Researcher: What is the starting design, and how does it sit?

Modeller: It is a nanobody against a DUF6438 domain-containing protein from an unclassified Paenibacillus.

Target: MFKSISLERTVCLGSCPIYKVVLFADGTVFWEGEAFVHCLGNHEWMISTDAVESIQQLLDSFGFRTFTYESVLWMEDLPSCMITVEYMDDEIIVLDHPYGITELDKHITTFEKALEHLIGTAPYVGSKNKGSS

Starting nanobody: QVQLQESGGGLEQPGGSLRLSCATSGVIPDYSLLGWYRQAPGKQRELVATFFIGGPPAYADFVEGRFTISRDNAKNTVYLQMNGLRPEDTAVYYCHAFVDDDDTNDLYEYWGQGTQVTVSS

Here is the predicted structure of the unmutated complex.
């Protein structure tokens, strides 16, 4: 069981959303929008206990606690999705995923987007040109 | 577009077994997240089991080792093997998918229409 999850999307060479979100096990979410998002600054909301349980199962199905990813990318201009999970036993696991052009990372990006979906970031990120939703 | 169609529900006795199937149509990329949810009368819909294609499954605590989720890649079918059925397993069971669109950077969520599982007391 997680105590907290943070997810941060960092700067890129374009207009990509830059923000940080933190979820606590009680369903409290803190948001900080930095750039290229609908909601700049600090916001907070609550998600349901069912959503929190779904997020725990998402972590388990991904195998997050034992997942290892080593990026050897030296290109500092790639955006990253950094996910930090603190577990109830105080273990802290960090996934720092500098994502780009490789198809081998799709299971990681699907996990990242599913996590964002369950946390409820979409209204805060915004986008009129995202395609079907 | 993706369509999900459940089958295999029905009436069963306590301790019995059922195998639910979810036929998928359309393109389901290998990195998709698939799963089963259930909803009993008067209750909220809850996750039963989920997995990333090619990854390990995860189960809700109430499953207690009785259910197994799996996929037949050749048939594009997701299964939920349900053993040791109990009256509290009575619910409509829904197939679920998260599919990431390569081109639009959007995540699409799909649900089936549901299949009824009834366990007599």
């Amino acid at each position: 069981m997680f105590k907290s999850i943070s997810l941060e999307r960092t700067v890129c060479l374009g207009s990509c959303p830059i923000y940080k979100v933190v979820l606590f096990a009680d369903g409290t979410v803190f948001w900080e929008g930095e750039a290229f998002v609908h909601c700049l600054g600090n916001h907070e909301w609550m998600i349901s206990t069912d959503a929190v349980e779904s997020i725990q199962q998402l972590l388990d199905s991904f195998g997050f606690r034992t997942f290892t990813y080593e990026s050897v990318l030296w290109m500092e201009d790639l955006p990253s999705c950094m996910i930090t999970v603190e577990y109830m036993d105080d273990e802290i696991i960090v996934l720092d995923h500098p994502y780009g052009i490789t198809e081998l990372d799709k299971h990681i990006t699907t996990f990242e987007k599913a996590l964002e979906h369950l946390i409820g970031t979409a209204p805060y990120v915004g986008s009129k040109n995202k395609g079907s939703s | 577009q993706v369509q999900l169609q459940e089958s295999g529900g029905g009436l069963e006795q306590p301790g019995g077994s059922l195998r639910l199937s979810c036929a998928t149509s359309g393109v389901i990329p290998d990195y998709s997240l698939l799963g089963w949810y259930r909803q009993a009368p008067g209750k909220q819909r809850e996750l039963v089991a989920t997995f990333f294609i090619g990854g390990p499954p995860a189960y809700a605590d109430f499953v207690e080792g009785r259910f197994t989720i799996s996929r037949d890649n050749a048939k594009n079918t997701v299964y939920l093997q349900m053993n040791g059925l109990r009256p509290e397993d009575t619910a409509v069971y829904y197939c679920h998918a998260f599919v990431d669109d390569d081109d639009t950077n959007d995540l699409y969520e799909y649900w089936g229409q549901g299949t009824q599982v009834t366990v007599s007391s």

Numbering runs sequentially along each chain, without an antibody scheme. Every structure and outcome here comes from computation, not measurement.

The binder lies against a helical surface. Its CDR2 residue F52 packs on target L58, S61, F62, T110 and F111, while its L47, T50, A58 and Y59 gather around target Q57. In CDR1, Y31 rests on target K106 and H107, with a backbone hydrogen bond to T110. In CDR3, D100 and D102 form salt bridges with target K113 and K106 respectively, and F98 covers target A114 and H117.

Researcher: Does L33Q, in CDR1, cost us any binding?

Modeller: Yes, predicted binding drops. The leucine only grazes target L58, S61, T110 and A114, and the variant has no reliable pose. A polar amide may be poorly suited to this partly hydrophobic spot.

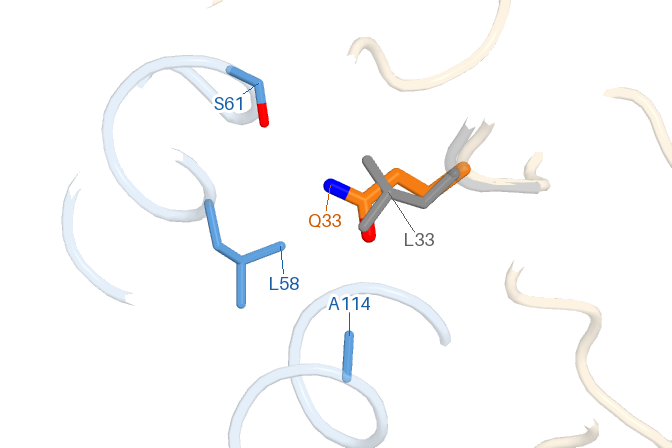
Binder swap L33Q near target L58, S61 and A114, with the old side chain gray, the new one orange and target residues blue. Only one of the repeated predictions is pictured each time, with dashes for its possible hydrogen bonds; the text goes by what most predictions agree on, which may be fewer bonds.

Researcher: Would a variant with Y31L, N105P, L107D and Y108V lose grip?

Modeller: Yes, its modelled grip loosens sharply, and its placement is uncertain. The swaps remove Y31's ring, the N105 side chain that hydrogen-bonds to target K113, and the leucine lying against target K113 and A114. Binder Y108 hardly reaches the target. No single swap can be blamed.

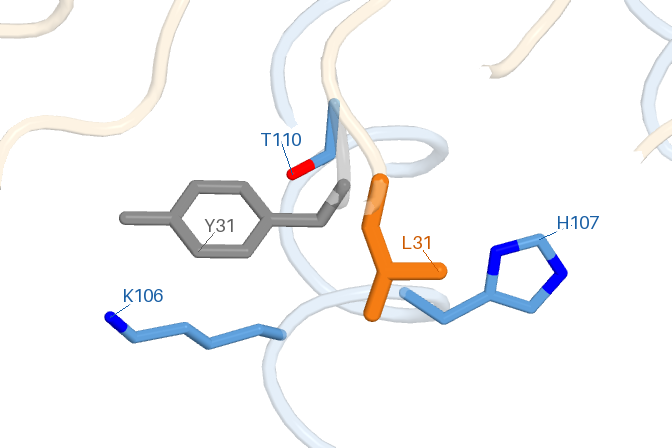
Binder swap Y31L with target K106, H107 and T110.

Researcher: Do Y31D and A58N give better affinity than the starting design?

Modeller: No, predicted affinity is much poorer, with no dependable pose. Aspartate cannot offer the ring's broad surface, and asparagine may crowd the place where CDR2's small A58 meets target Q57 and S61.

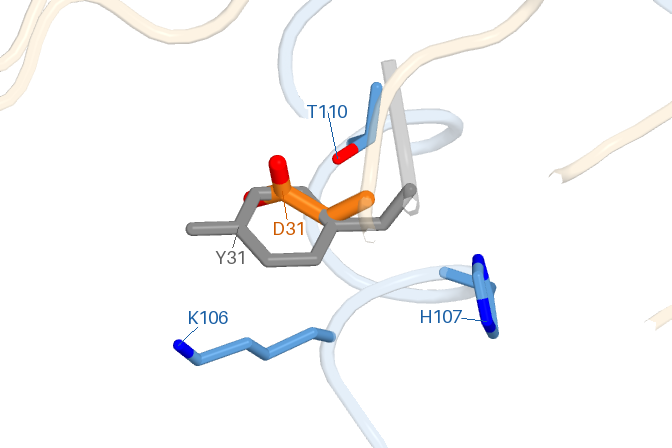
Binder swap Y31D beside target K106, H107 and T110.

Researcher: Is Y31N with A58N likely to strengthen binding?

Modeller: No, it is expected to weaken it, again without a trustworthy pose. The loss is smaller than with aspartate, so an acid at binder position 31 seems worse than an amide, despite target K106 nearby.

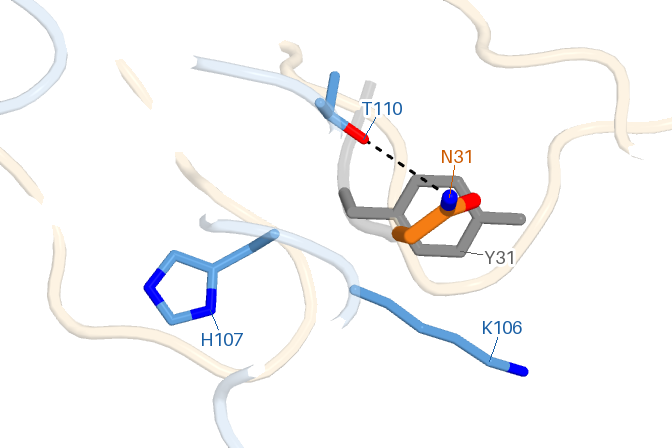
Binder swap Y31N near target K106, H107 and T110.

Researcher: Do Y31F and N105G cost us anything?

Modeller: No, the variant gains predicted binding and becomes the working design. F31 keeps a ring against target K106 and H107, though the bond to T110 goes. G105 holds target K113 through a backbone hydrogen bond, and binder D100 gains a bond to target T109. The tyrosine hydroxyl looks dispensable, but the swaps share the credit.

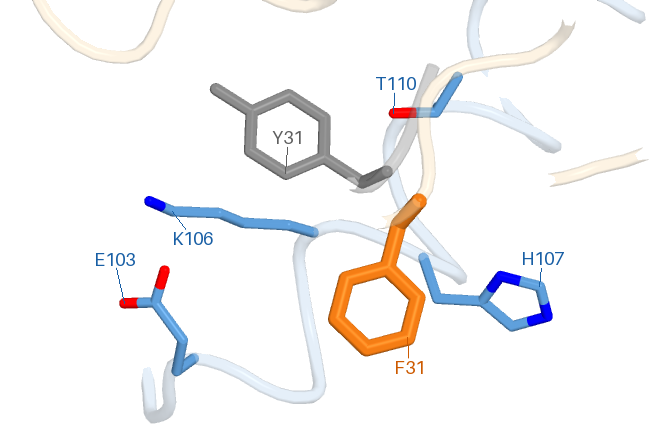
Binder swap Y31F with target E103, K106, H107 and T110.

Researcher: Would F31L, P56A, D100F and D106G together loosen the grip?

Modeller: Yes, greatly, in the prediction, and no convincing pose emerges. Binder P56 and D106 make only glancing contact, so the likelier causes are losing the ring at 31 and D100's salt bridge with target K113.

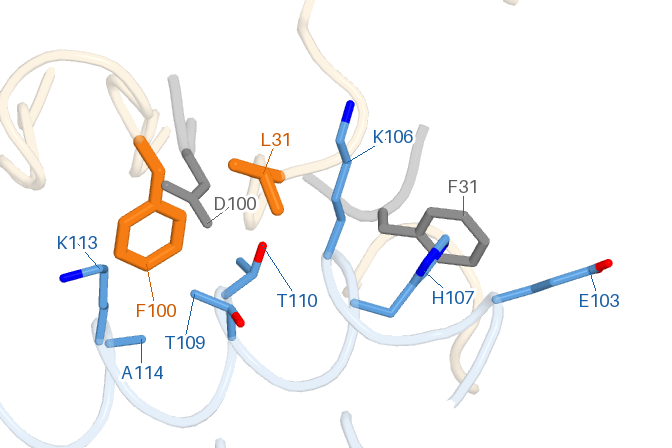
Binder swaps D100F and F31L among target residues including K106, H107, T109 and K113.

Researcher: Do L33I, F51L, P56S and F98N give better affinity than the working design?

Modeller: Yes, predicted affinity improves, and all four carry forward. I33 packs on target T110, which leucine only brushed. S56 makes backbone hydrogen bonds with target S61, while L51 stays peripheral. Binder T50 gains bonds to target Q57 as Y59 loses one, and binder E46 and D61 no longer sit close to target acids D50 and E53. N98 gives up the packing on target A114 and H117, so the swaps need not all be helping.

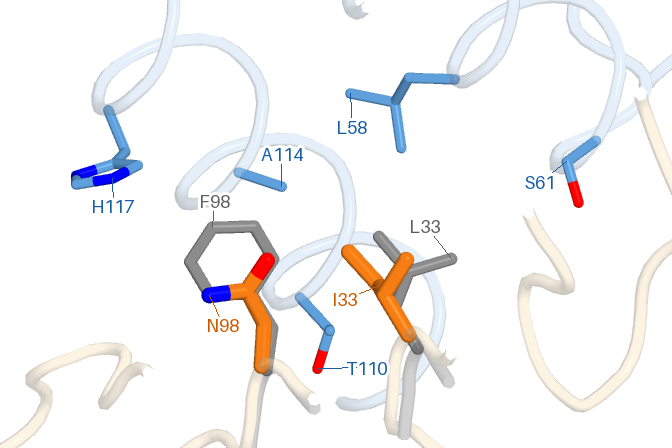
Binder swaps L33I and F98N with target L58, S61, T110, A114 and H117.

Researcher: Is reversing one of them, N98F, likely to strengthen binding?

Modeller: Yes, the prediction favors it, and it joins the working design. Asparagine has no lasting contact, whereas the ring lies against target H117 and L118, and binder E109 gains a hydrogen bond to H117. This patch appears to reward a large nonpolar side chain, so the previous gain probably came despite F98N.

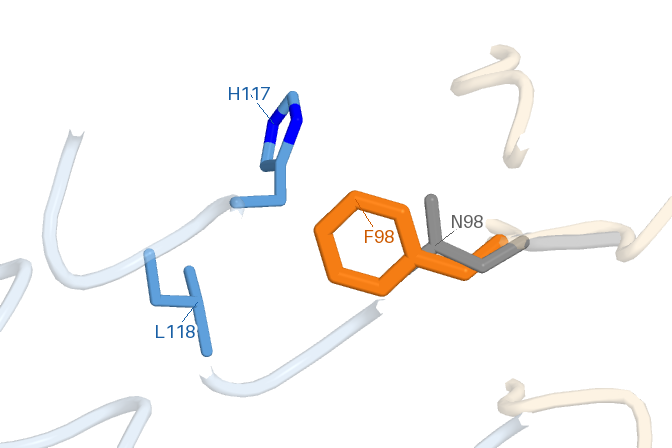
Binder swap N98F beside target H117 and L118.

Researcher: Do F52M and L107F cost us binding?

Modeller: Yes, predicted binding falls. M52 keeps most of the ring's contacts but loses target L58, while the binder's F107 adds target H117 to K113 and A114. Flexible methionine may fill the hydrophobic patch less well, though the bulkier F107 could also be responsible.

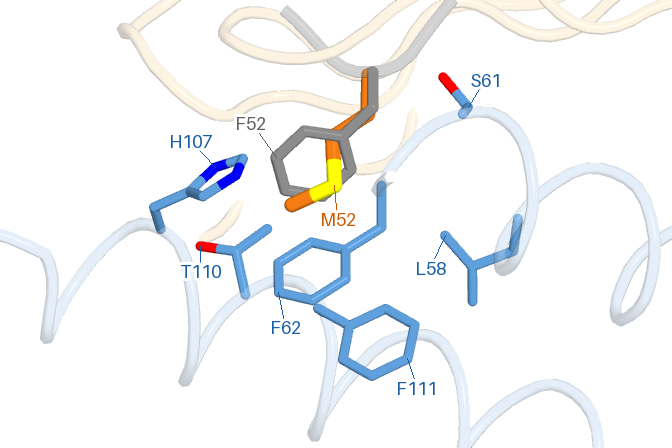
Binder swap F52M among target L58, S61, F62, H107, T110 and F111.

Researcher: Would a variant with S56L, Y59L, D100E and D102G lose grip?

Modeller: Yes, its computed grip loosens. L56 keeps the backbone bonds to target S61, and position 59 remains marginal. E100 still pairs with target K113, but neither it nor G102 pairs with target K106. Losing both salt bridges to that lysine is a plausible cause, and binder E109's bond to target H117 also disappears.

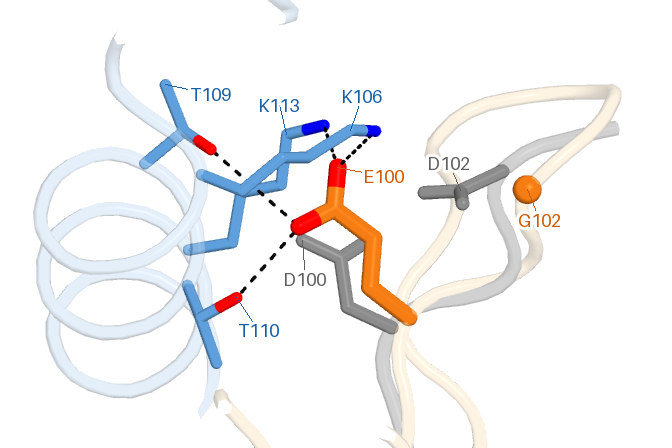
Binder swaps D100E and D102G with target K106, T109, T110 and K113.

Researcher: Does I33L alone give better affinity than the working design?

Modeller: No, predicted affinity is far poorer. Leucine keeps target L58 but loses T110. Binder T50 also loses its hydrogen bonds and packing with target Q57, and binder D102 ends up near the like-charged target E103. The side chains are isomers, so shape seems decisive: isoleucine's branch near the backbone may help seat the whole interface.

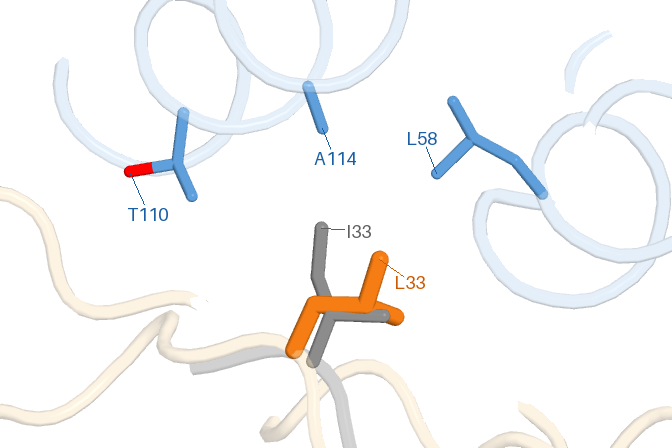
Binder swap I33L near target L58, T110 and A114.

Researcher: Is D100H likely to strengthen binding?

Modeller: No, it is predicted to weaken it. Aspartate pairs with target K106 and K113 and hydrogen-bonds to T110, whereas histidine merely rests on K106. A mostly neutral ring presumably cannot replace a negative charge between two lysines.

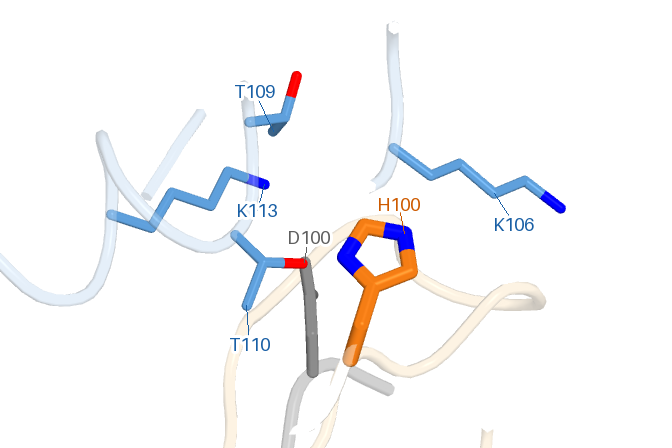
Binder swap D100H with target K106, T109, T110 and K113.

Researcher: Do T104S and D106R, in CDR3, cost us anything?

Modeller: No, predicted binding improves, and both enter the working design. The old residues graze target K128, and D106 also grazes target K113. Afterwards S104 has no stable contact and R106 only skims K113, so the contacts don't explain the gain.

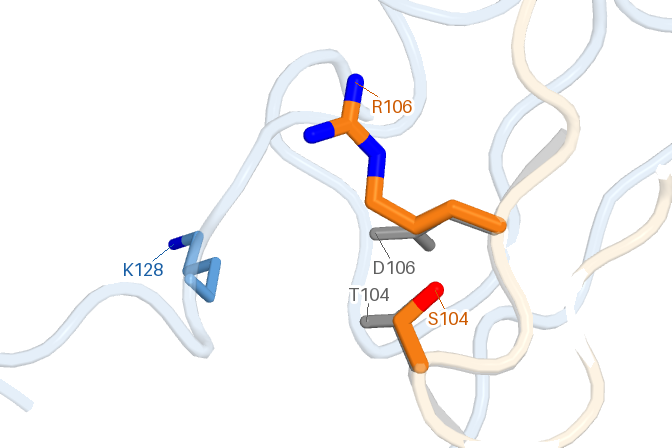
Binder swaps D106R and T104S near target K128.

Researcher: Would R106D on its own loosen the grip?

Modeller: Yes, the modelled grip loosens, with aspartate making no consistent target contact. That ties a benefit to the binder's arginine. It might influence the shape or charge balance of this acidic loop, but that is conjecture.

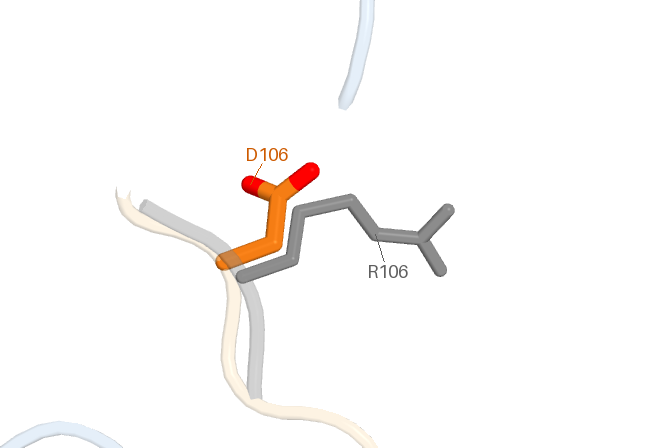
Binder swap R106D, with no target residue close enough to draw.

Researcher: Do I33L and D100L give better affinity than the working design?

Modeller: No, computed affinity is poorer. L33 loses its packing on target T110, and binder T50 again lets go of target Q57. L100 lies against target K106, T109 and K113 but forfeits the salt bridge and hydrogen bonds. Binder F31 gains a backbone bond to target T110 and F98 reaches target A114, evidently without making up the difference.

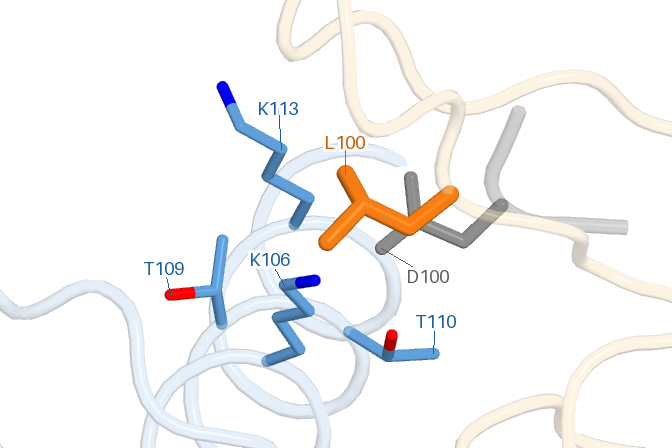
Binder swap D100L among target K106, T109, T110 and K113.

Researcher: Is S56P likely to strengthen binding?

Modeller: No, the prediction is weaker binding. Proline packs on target S61 and keeps one hydrogen bond there, but the backbone-to-backbone bond vanishes. That fits proline's lack of an amide hydrogen, since leucine at this position preserves the bond.

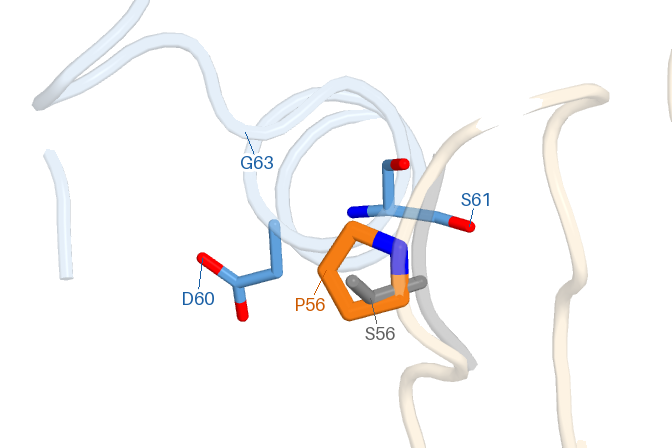
Binder swap S56P beside target D60, S61 and G63.

Researcher: Which design comes out best overall?

Modeller: The one carrying Y31F, L33I, F51L, P56S, T104S, N105G and D106R. Its predicted binding is far better than the starting design's, and its interface is modelled with confidence.

Final nanobody: QVQLQESGGGLEQPGGSLRLSCATSGVIPDFSILGWYRQAPGKQRELVATLFIGGSPAYADFVEGRFTISRDNAKNTVYLQMNGLRPEDTAVYYCHAFVDDDDSGRLYEYWGQGTQVTVSS

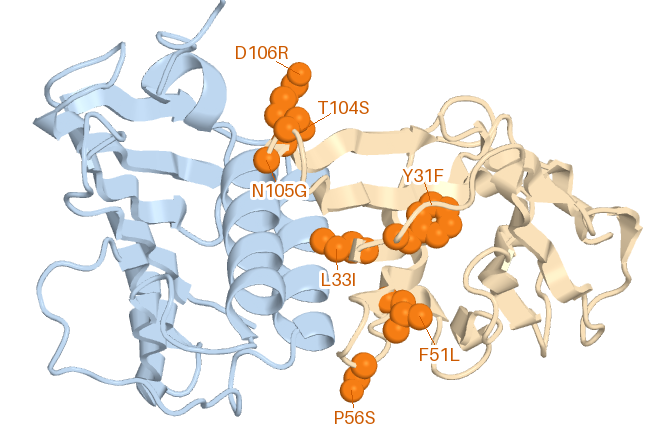
The final complex, with the target pale blue, the binder pale orange and side chains differing from the start as orange spheres.

Researcher: So what does this target want from a binder?

Modeller: The predictions favor nonpolar packing flanked by specific polar contacts. Single swaps support isoleucine at binder position 33 against target T110, phenylalanine at 98 against target H117, a residue at 56 whose backbone can donate a hydrogen bond to target S61, and aspartate at 100 among target K106, T110 and K113. They also favor arginine over aspartate at binder position 106, for unclear reasons.

Combined swaps suggest, less firmly, keeping binder rings at 31 and 52, a small residue at 58, an acid at 102 for target K106, and G105 and L107 beside target K113. Binder L47 and T50 complete the interface at target Q57. The predictions argue against leucine or glutamine at binder position 33, an acid at 31, proline at 56, asparagine at 98, and giving up the negative charge at 100.